The target was tryptophan synthase subunit alpha from Providencia.

Target sequence: MKITYRHEENQDIIELAYTILEKDNLRYALESVTRKADVEIKTYGFIFKRTIIIGQPDQIQIAGKALARRYSH

Starting antibody Fv, numbered sequentially along each chain: VH: QVQLVQSGAEVKKPGASVKVSCKGSGYTFTGYGIHWVRQAPGQRLEWIGEIDLYREGFKYNQKFKGRVTLTVDISASTAYMELSSLRSEDTAVYYCARTHLPYSDDGGMGIWGQGTLVTVSS VL: DVVMTQSPLSLPVTPGEPASISCRSSQSVLNSNGKNYLNWYLQKPGQSPQLLIYGASNRASGVPDRFSGSGSGTDFTLKISRVEAEDVGVYYCMQSFGRQSTFGQGTKVEIK

Here is the predicted structure of the unmutated complex.
Amino acid sequence: MKITYRHEENQDIIELAYTILEKDNLRYALESVTRKADVEIKTYGFIFKRTIIIGQPDQIQIAGKALARRYSH
Amino acid sequence: QVQLVQSGAEVKKPGASVKVSCKGSGYTFTGYGIHWVRQAPGQRLEWIGEIDLYREGFKYNQKFKGRVTLTVDISASTAYMELSSLRSEDTAVYYCARTHLPYSDDGGMGIWGQGTLVTVSS
Amino acid sequence: DVVMTQSPLSLPVTPGEPASISCRSSQSVLNSNGKNYLNWYLQKPGQSPQLLIYGASNRASGVPDRFSGSGSGTDFTLKISRVEAEDVGVYYCMQSFGRQSTFGQGTKVEIK
């Protein structure tokens, strides 16, 4: 799995690039993100998945902490 | 043996981007944070940012806002730092460093890569 | 930003003598959990930095006991009880408490 953090003009982005075999490993982490941060989450692909988490810088910092804290569940 | 091995030296023109890799070995990659630090010739160490997959998530130095992208590839045990819109003042040795302690935010940077010289010149 | 100020910036030493380096932060780096988010590094000539002290006073693995750290909040000290020739280089303090981590200016330790 690849995890990318970048800053765009008016928003920050976390991108997760992973395979369908890793989907269940992320479920708890993504649930924690949606509970703790005001962010938009979009998922693309089938076998090779990308999940894009988009929001304001402060919300993306909260999302990043929630994702890291819950990643290994 | 715990190691961080960085990609080789790079020469870039102003306005280009550079991507430095940092491959970890000899430890559980996801248990530790990865920091990026640079040092311009004759200057102090300057912290760029960190990815901590367990605890701190993502942090970066506001000086690099809009220009820095941090990536970790867990399956390859490799971290990347990409710096865009390069300027001559970005000429520096770039280091990756692993946290000293696993699953912790107060252990400092205990393992360092060998450094990658990035030269930005016209 | 938390500004880290080291003193002195240059420290000529004689082998066998003690040495002391001061580090001050513009804001407290003491967390409510009682931990100081303050680290010390040594960069020997031509080498990558190496961790000496974390949490203000804890020696990293393999660091000789002649190195000690002390202080809390805003004022910190690194002491070398008996300087050896291999201790030459630039010493940095760093805080990791704030929103972003910051280094001091560095203290160049060299043999007289």

All structures and outcomes here were computed from models of the binding interface, not measured.

## Variant 1: Glu56 and His100

Heavy-chain Glu56Asp and His100Tyr left predicted binding essentially unchanged. Either acid at position 56 only grazed target Lys65, and neither ring at position 100 made steady contact. Heavy-chain Lys65 gained packing and a hydrogen bond to the backbone of target Glu9, without evident benefit. The starting antibody remained the working design.

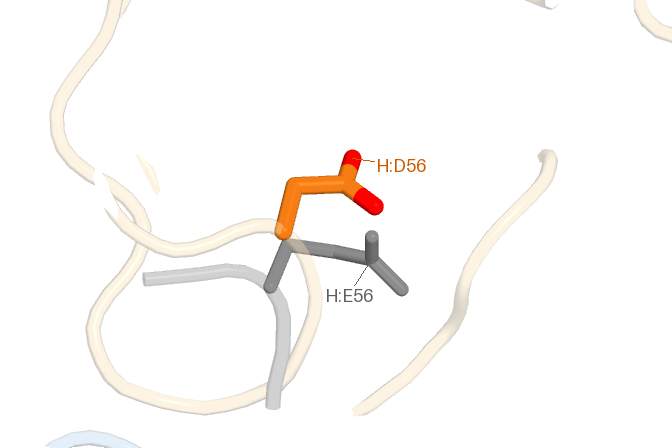
Heavy-chain Glu56Asp, with the old side chain gray and the new orange; target residues, blue in close-ups, are too distant to appear here. Throughout, dashed lines are the polar contacts of just the one model drawn; a bond that most other predictions lack is treated as absent in the text.

## Variant 2: Gly31 and Glu56

With heavy-chain Gly31Ala and Glu56Asp, the design ranked about the same. Position 31 had no steady target contact with or without the methyl group, and Asp56 merely brushed target Gln61 and Lys65. The contacts with target Glu9 reappeared, but neither replacement was kept.

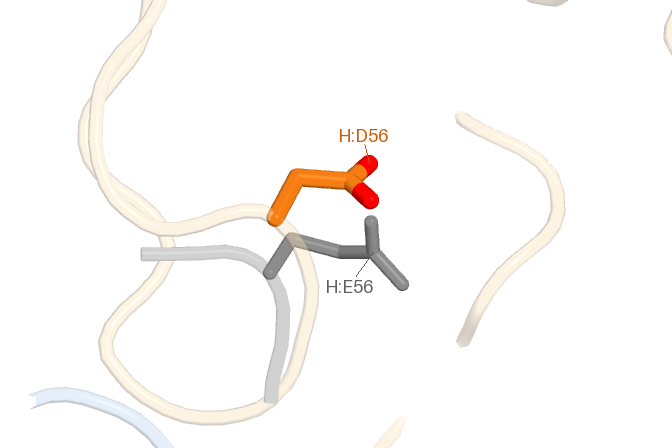
Heavy-chain Glu56Asp, with no target residue near enough to draw.

## Variant 3: Tyr54 and Phe58

Heavy-chain Tyr54Met and Phe58Tyr reduced predicted binding. Tyr54 had shared a backbone hydrogen bond with target Arg69, while Phe58 had nestled against target Ile3, Tyr5, Ile14 and Gly64. The variant could not be placed confidently. An added hydroxyl may suit that largely nonpolar patch poorly, though either replacement could be responsible.

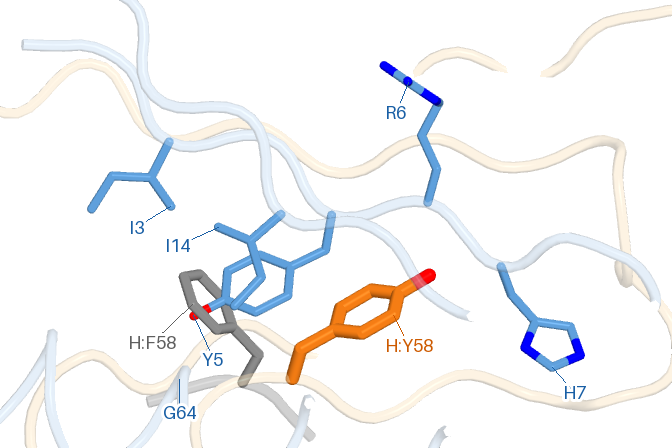
Heavy-chain Phe58Tyr among target Ile3, Tyr5, Ile14 and Gly64.

## Variant 4: Leu53 and Phe58

The heavy-chain pair Leu53Asp and Phe58Leu ranked far worse, with no reliable binding geometry. Leu53 had lightly touched target Ile3, Ala68 and Tyr71. Aspartate would bring a charge to that hydrophobic surface, while leucine at position 58 would lack phenylalanine's broad, flat packing face.

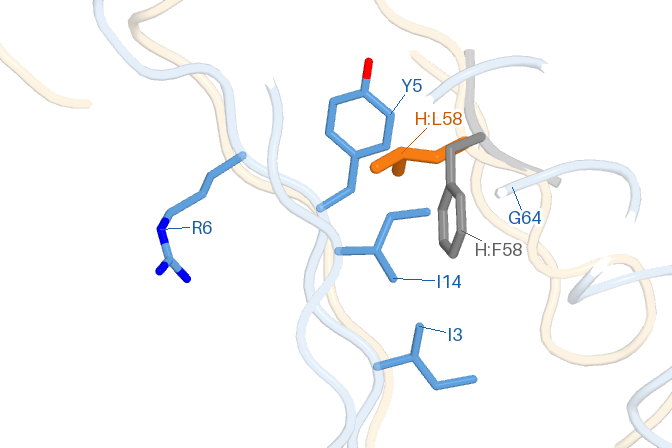
Heavy-chain Phe58Leu overlaid on the earlier pose, near target Ile3, Tyr5, Ile14 and Gly64.

## Variant 5: Ile51 and Gly57

Predicted binding fell sharply with heavy-chain Ile51Val and Gly57Ala. Ile51 had grazed target Ile3, and Gly57 had skimmed the target helix at Gly64, Lys65 and Ala68. The new arrangement was uncertain, but alanine may have crowded the helix or resisted a loop shape that glycine allows.

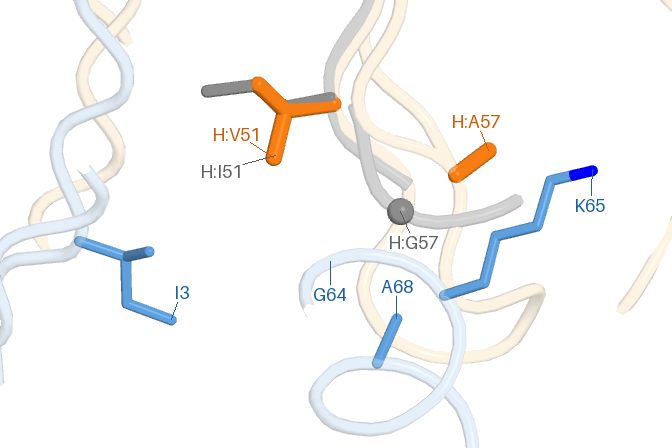
Heavy-chain Gly57Ala and Ile51Val overlaid on the earlier pose, with target Ile3, Gly64, Lys65 and Ala68.

## Variant 6: Asp52 and Asn31

Heavy-chain Asp52Gly and light-chain Asn31Asp greatly improved predicted binding. Asp52 had only brushed target Ala68, and neither Gly52 nor the light-chain position made steady contact. The gains came next door: heavy-chain Ile51 now packed against target Ile3, and heavy-chain Leu53 against target Ile3 and Ala68.

Glycine's flexibility may have let its hydrophobic neighbours in the CDR-H2 loop settle onto the target, although the two replacements were not tested separately. Both entered the working design.

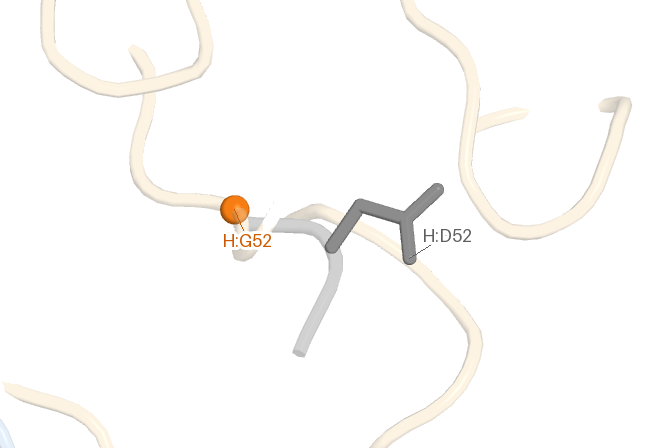
Heavy-chain Asp52Gly, with no target residue within drawing range.

## Variant 7: Leu53 and Leu101

The variant carrying heavy-chain Leu53Ile and Leu101Ile was predicted to bind more weakly. Leu53 had rested on target Ile3, Ala68 and Tyr71, whereas isoleucine kept only Ile3, perhaps because it branches closer to the backbone. Heavy-chain Gly57 also lost its backbone hydrogen bond to target Gln61. Position 101 had no steady contact either way.

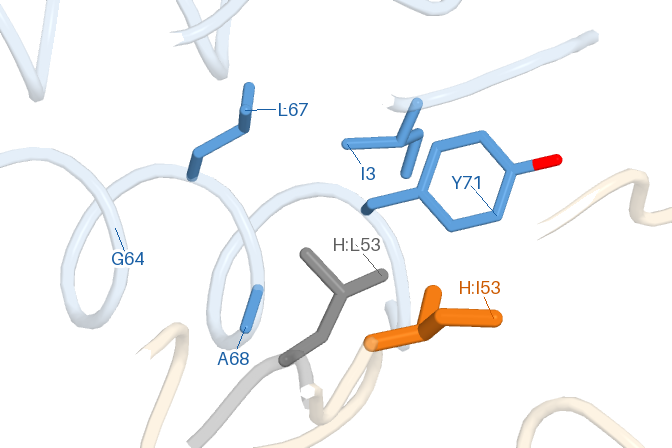
Heavy-chain Leu53Ile beside target Ile3, Ala68 and Tyr71.

## Variant 8: Phe58 and Arg99

Combining heavy-chain Phe58Arg with light-chain Arg99Gln greatly reduced predicted binding and left the complex poorly defined. Arg99 had made no steady contact, but Phe58 had supplied hydrophobic packing and backbone hydrogen bonds to target Tyr5 and Gln61. Burying a charge in its place was probably costly.

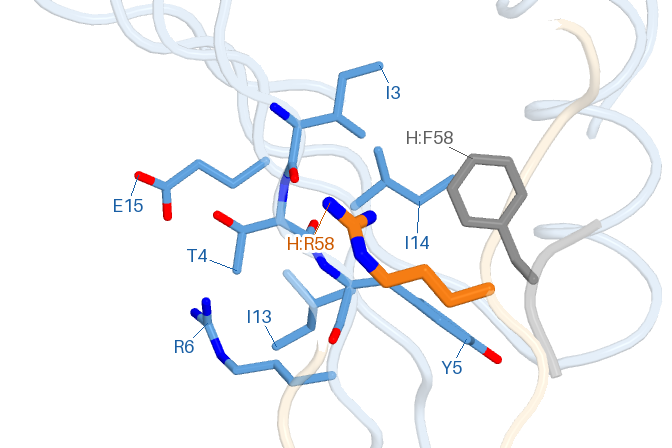
Heavy-chain Phe58Arg overlaid on the earlier pose, near target Ile3, Tyr5 and Ile14.

## Variant 9: Leu53 and Arg99

Heavy-chain Leu53Pro with light-chain Arg99Phe ranked far worse. Phe99 gained packing against target Gln61, but proline scarcely reached leucine's former partners, and heavy-chain Gly57 and Phe58 lost their backbone hydrogen bonds to that glutamine. Proline's rigid ring may have distorted the loop.

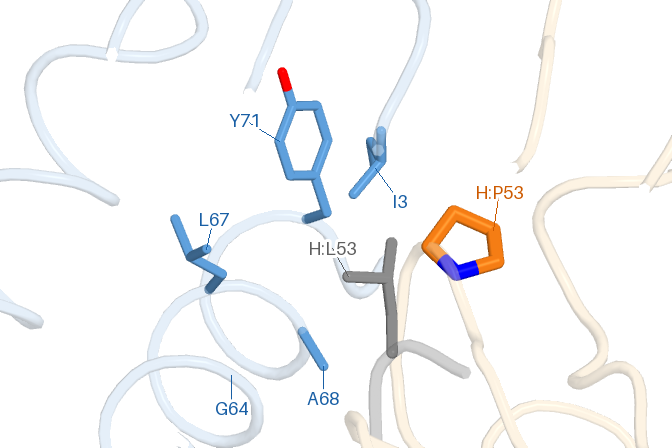
Heavy-chain Leu53Pro facing target Ile3, Ala68 and Tyr71.

## Variant 10: Phe58 and Lys59

Heavy-chain Phe58Val and Lys59Ile were together predicted to bind much more weakly, and no dependable pose emerged. Lys59 had only grazed target Tyr5 and Gln61, so the likelier cause was valine being too small to cover the patch beneath Phe58.

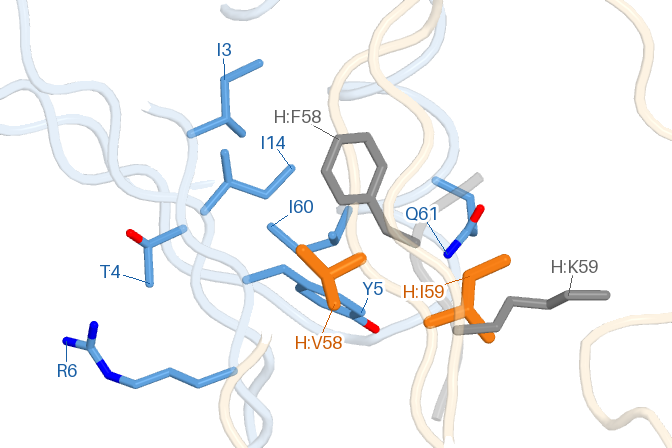
Heavy-chain Phe58Val and Lys59Ile overlaid on the earlier pose, with target Ile3, Tyr5, Ile14 and Gln61.

## Variant 11: Ile51 and Tyr103

A large drop in predicted binding followed heavy-chain Ile51Arg and Tyr103Phe. Ile51 had packed against target Ile3, and Tyr103 against target Ser72. The new contacts could not be assigned confidently, but a long, charged arginine beside nonpolar Ile3 seemed more disruptive than a missing hydroxyl.

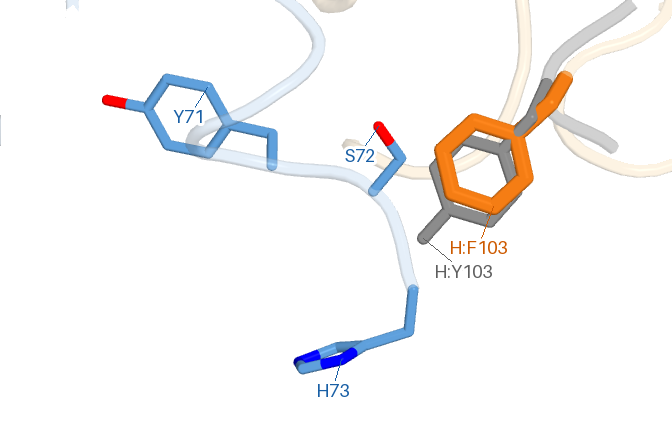
Heavy-chain Tyr103Phe overlaid on the earlier pose, near target Tyr71, Ser72 and His73.

## Variant 12: Ile51 and Leu53

With heavy-chain Ile51Met and Leu53Val, the design ranked far worse. Methionine preserved packing against target Ile3, but the shorter valine gave up leucine's packing and just brushed target Ala68 and Ser72. The backbone hydrogen bonds from heavy-chain Gly57 and Phe58 also disappeared. Hydrophobicity alone was apparently not enough.

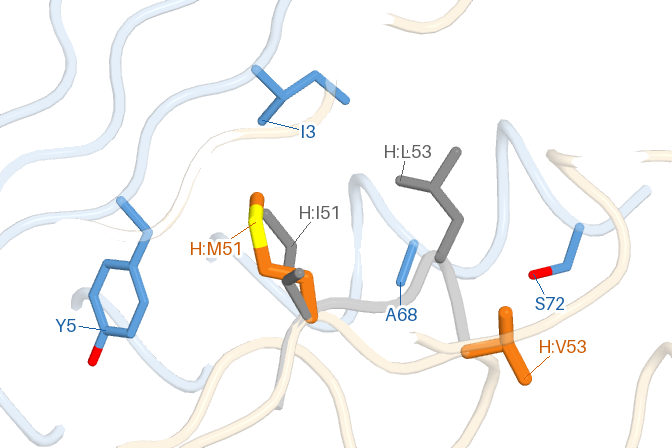
Heavy-chain Leu53Val and Ile51Met, with the old binder overlaid on the new pose, near target Ile3, Tyr5, Ala68 and Ser72.

## Variant 13: Glu50 and Tyr103

Predicted binding was reduced by heavy-chain Glu50Arg and Tyr103Trp. Position 50 lost its faint contact with target Tyr5, and tryptophan, despite its size, touched target Ser72 less than tyrosine had. Heavy-chain Leu53 lost packing against target Ala68, and heavy-chain Gly57 its hydrogen bond to target Gln61, suggesting that the loop had shifted.

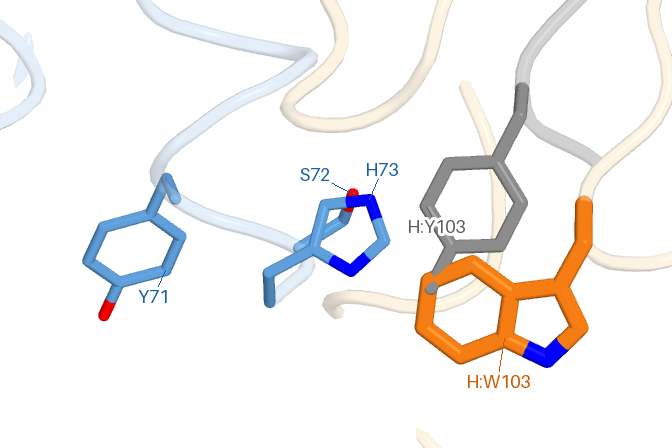
Heavy-chain Tyr103Trp beside target Tyr71, Ser72 and His73.

## Variant 14: Arg55 and Glu56

Heavy-chain Arg55Glu and Glu56Asn gave a variant predicted to bind more tightly. Arg55 had lain against target Lys65, putting two positive charges close together. Glutamate kept the packing and formed a salt bridge, so relief of that repulsion was a plausible explanation.

Asn56 only grazed target Gln61, where Glu56 had made a backbone hydrogen bond. Elsewhere, heavy-chain Tyr60 gained packing against target Asp12, while heavy-chain Tyr103 lost its packing against target Ser72. Both replacements joined the working design.

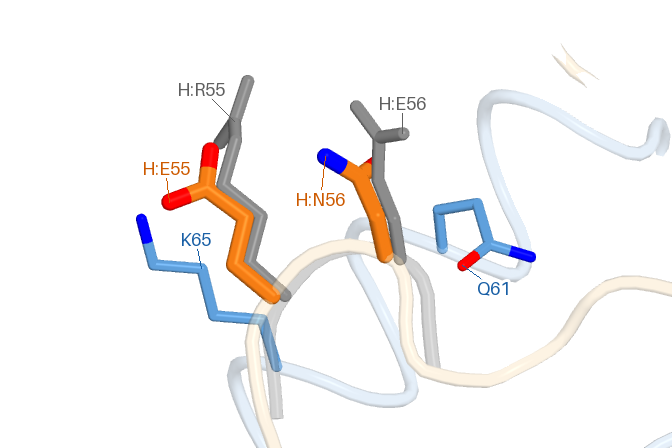
Heavy-chain Arg55Glu and Glu56Asn with target Gln61 and Lys65.

## Variant 15: Ile51 and Glu55

Heavy-chain Ile51Val and Glu55Gln made little difference to predicted binding and were not kept. Valine packed against target Tyr5 instead of Ile3. Glutamine still lay against target Lys65 but made no salt bridge, suggesting that avoiding a positive charge mattered more than pairing opposite ones. Tolerance of valine here also pointed to Gly57Ala as the likelier problem in variant 5.

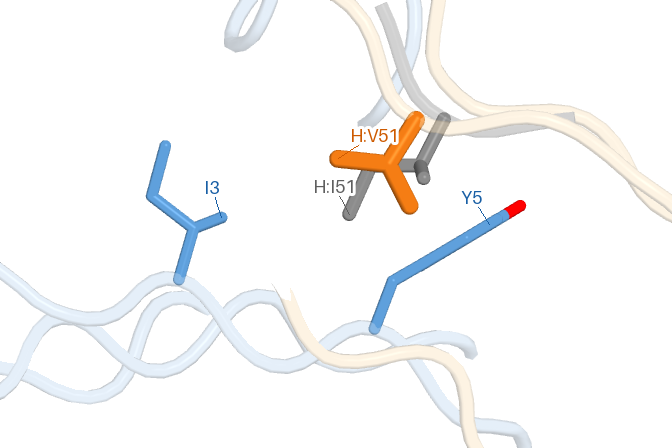
Heavy-chain Ile51Val near target Ile3 and Tyr5.

## Variant 16: Glu50 and Lys59

The heavy-chain replacements Glu50Trp and Lys59Trp ranked far worse, leaving the binder's placement uncertain. Both original residues had lightly touched target Tyr5, and Lys59 also target Gln61. There may have been too little room for two bulky rings.

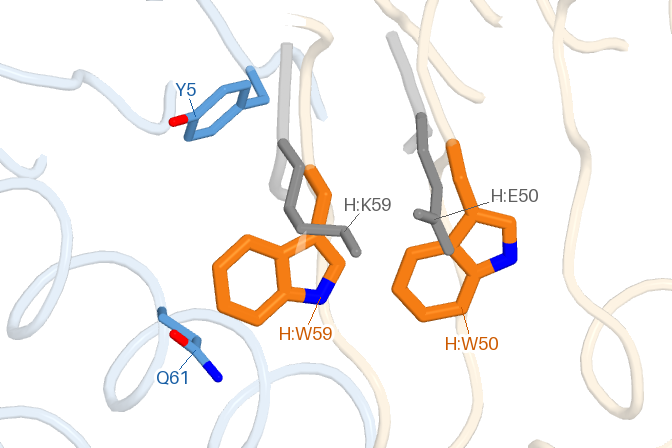
Heavy-chain Lys59Trp and Glu50Trp with target Tyr5 and Gln61.

## Variant 17: Glu55 and Phe58

Heavy-chain Glu55Asp and Phe58Gly sharply reduced predicted binding, with no trustworthy pose. Aspartate retained the charge that had paired with target Lys65, albeit with less reach. Glycine removed the entire ring that had covered target Ile3, Tyr5, Ile14 and Gly64, probably the greater loss.

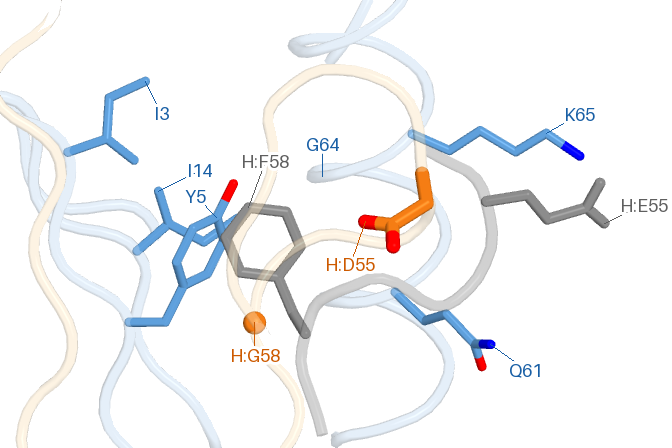
Heavy-chain Phe58Gly and Glu55Asp among target Ile3, Tyr5, Ile14, Gly64 and Lys65.

## Variant 18: Tyr54 and Lys59

With heavy-chain Tyr54Phe and Lys59Glu, predicted binding was much weaker. Phe54 grazed target Ala68, as tyrosine had, and also target Lys65, while position 59 still brushed target Tyr5 and Gln61. These marginal contacts did not explain the drop. The effect may have been indirect, since heavy-chain Ile51 and Glu55 lost their packing and heavy-chain Tyr60 lost a hydrogen bond to target Asp12.

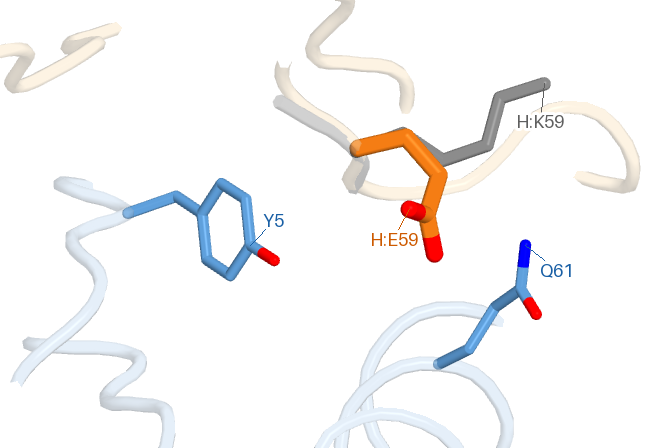
Heavy-chain Lys59Glu beside target Tyr5 and Gln61.

## The final design

Variant 14 was the best overall, carrying heavy-chain Asp52Gly, Arg55Glu and Glu56Asn plus light-chain Asn31Asp. It ranked far better than the start, and its interface was predicted with moderate confidence.

Final sequences: VH: QVQLVQSGAEVKKPGASVKVSCKGSGYTFTGYGIHWVRQAPGQRLEWIGEIGLYENGFKYNQKFKGRVTLTVDISASTAYMELSSLRSEDTAVYYCARTHLPYSDDGGMGIWGQGTLVTVSS VL: DVVMTQSPLSLPVTPGEPASISCRSSQSVLDSNGKNYLNWYLQKPGQSPQLLIYGASNRASGVPDRFSGSGSGTDFTLKISRVEAEDVGVYYCMQSFGRQSTFGQGTKVEIK

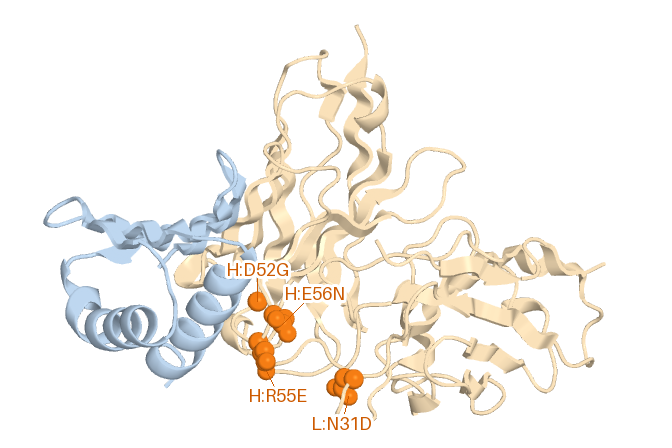
The final complex, with the target pale blue, the binder pale orange and side chains that differ from the start as orange spheres.

## What this target wants

The predictions favored an interface carried by heavy-chain CDR-H2 and the adjoining framework. Heavy-chain Leu70, Val72 and Ile74 paired backbone to backbone with target Tyr5, Ile3 and Met1, while heavy-chain Tyr60 hydrogen-bonded to target His7 and Asp12. These framework positions were never varied.

In the heavy-chain loop, the models preferred phenylalanine at 58 against target Ile3, Tyr5, Ile14 and Gly64, leucine at 53 against target Ile3 and Ala68, and isoleucine or valine at 51. They also favored glycine at heavy-chain 52 and 57, and glutamate or glutamine at 55, facing target Lys65.

The heavy-chain changes to avoid were replacing Phe58, Leu53, Tyr54 or Lys59, adding bulk at 50 or 57, and placing positive charge at 51 or 55. Because replacements always came in pairs, these single-position preferences remain inferences.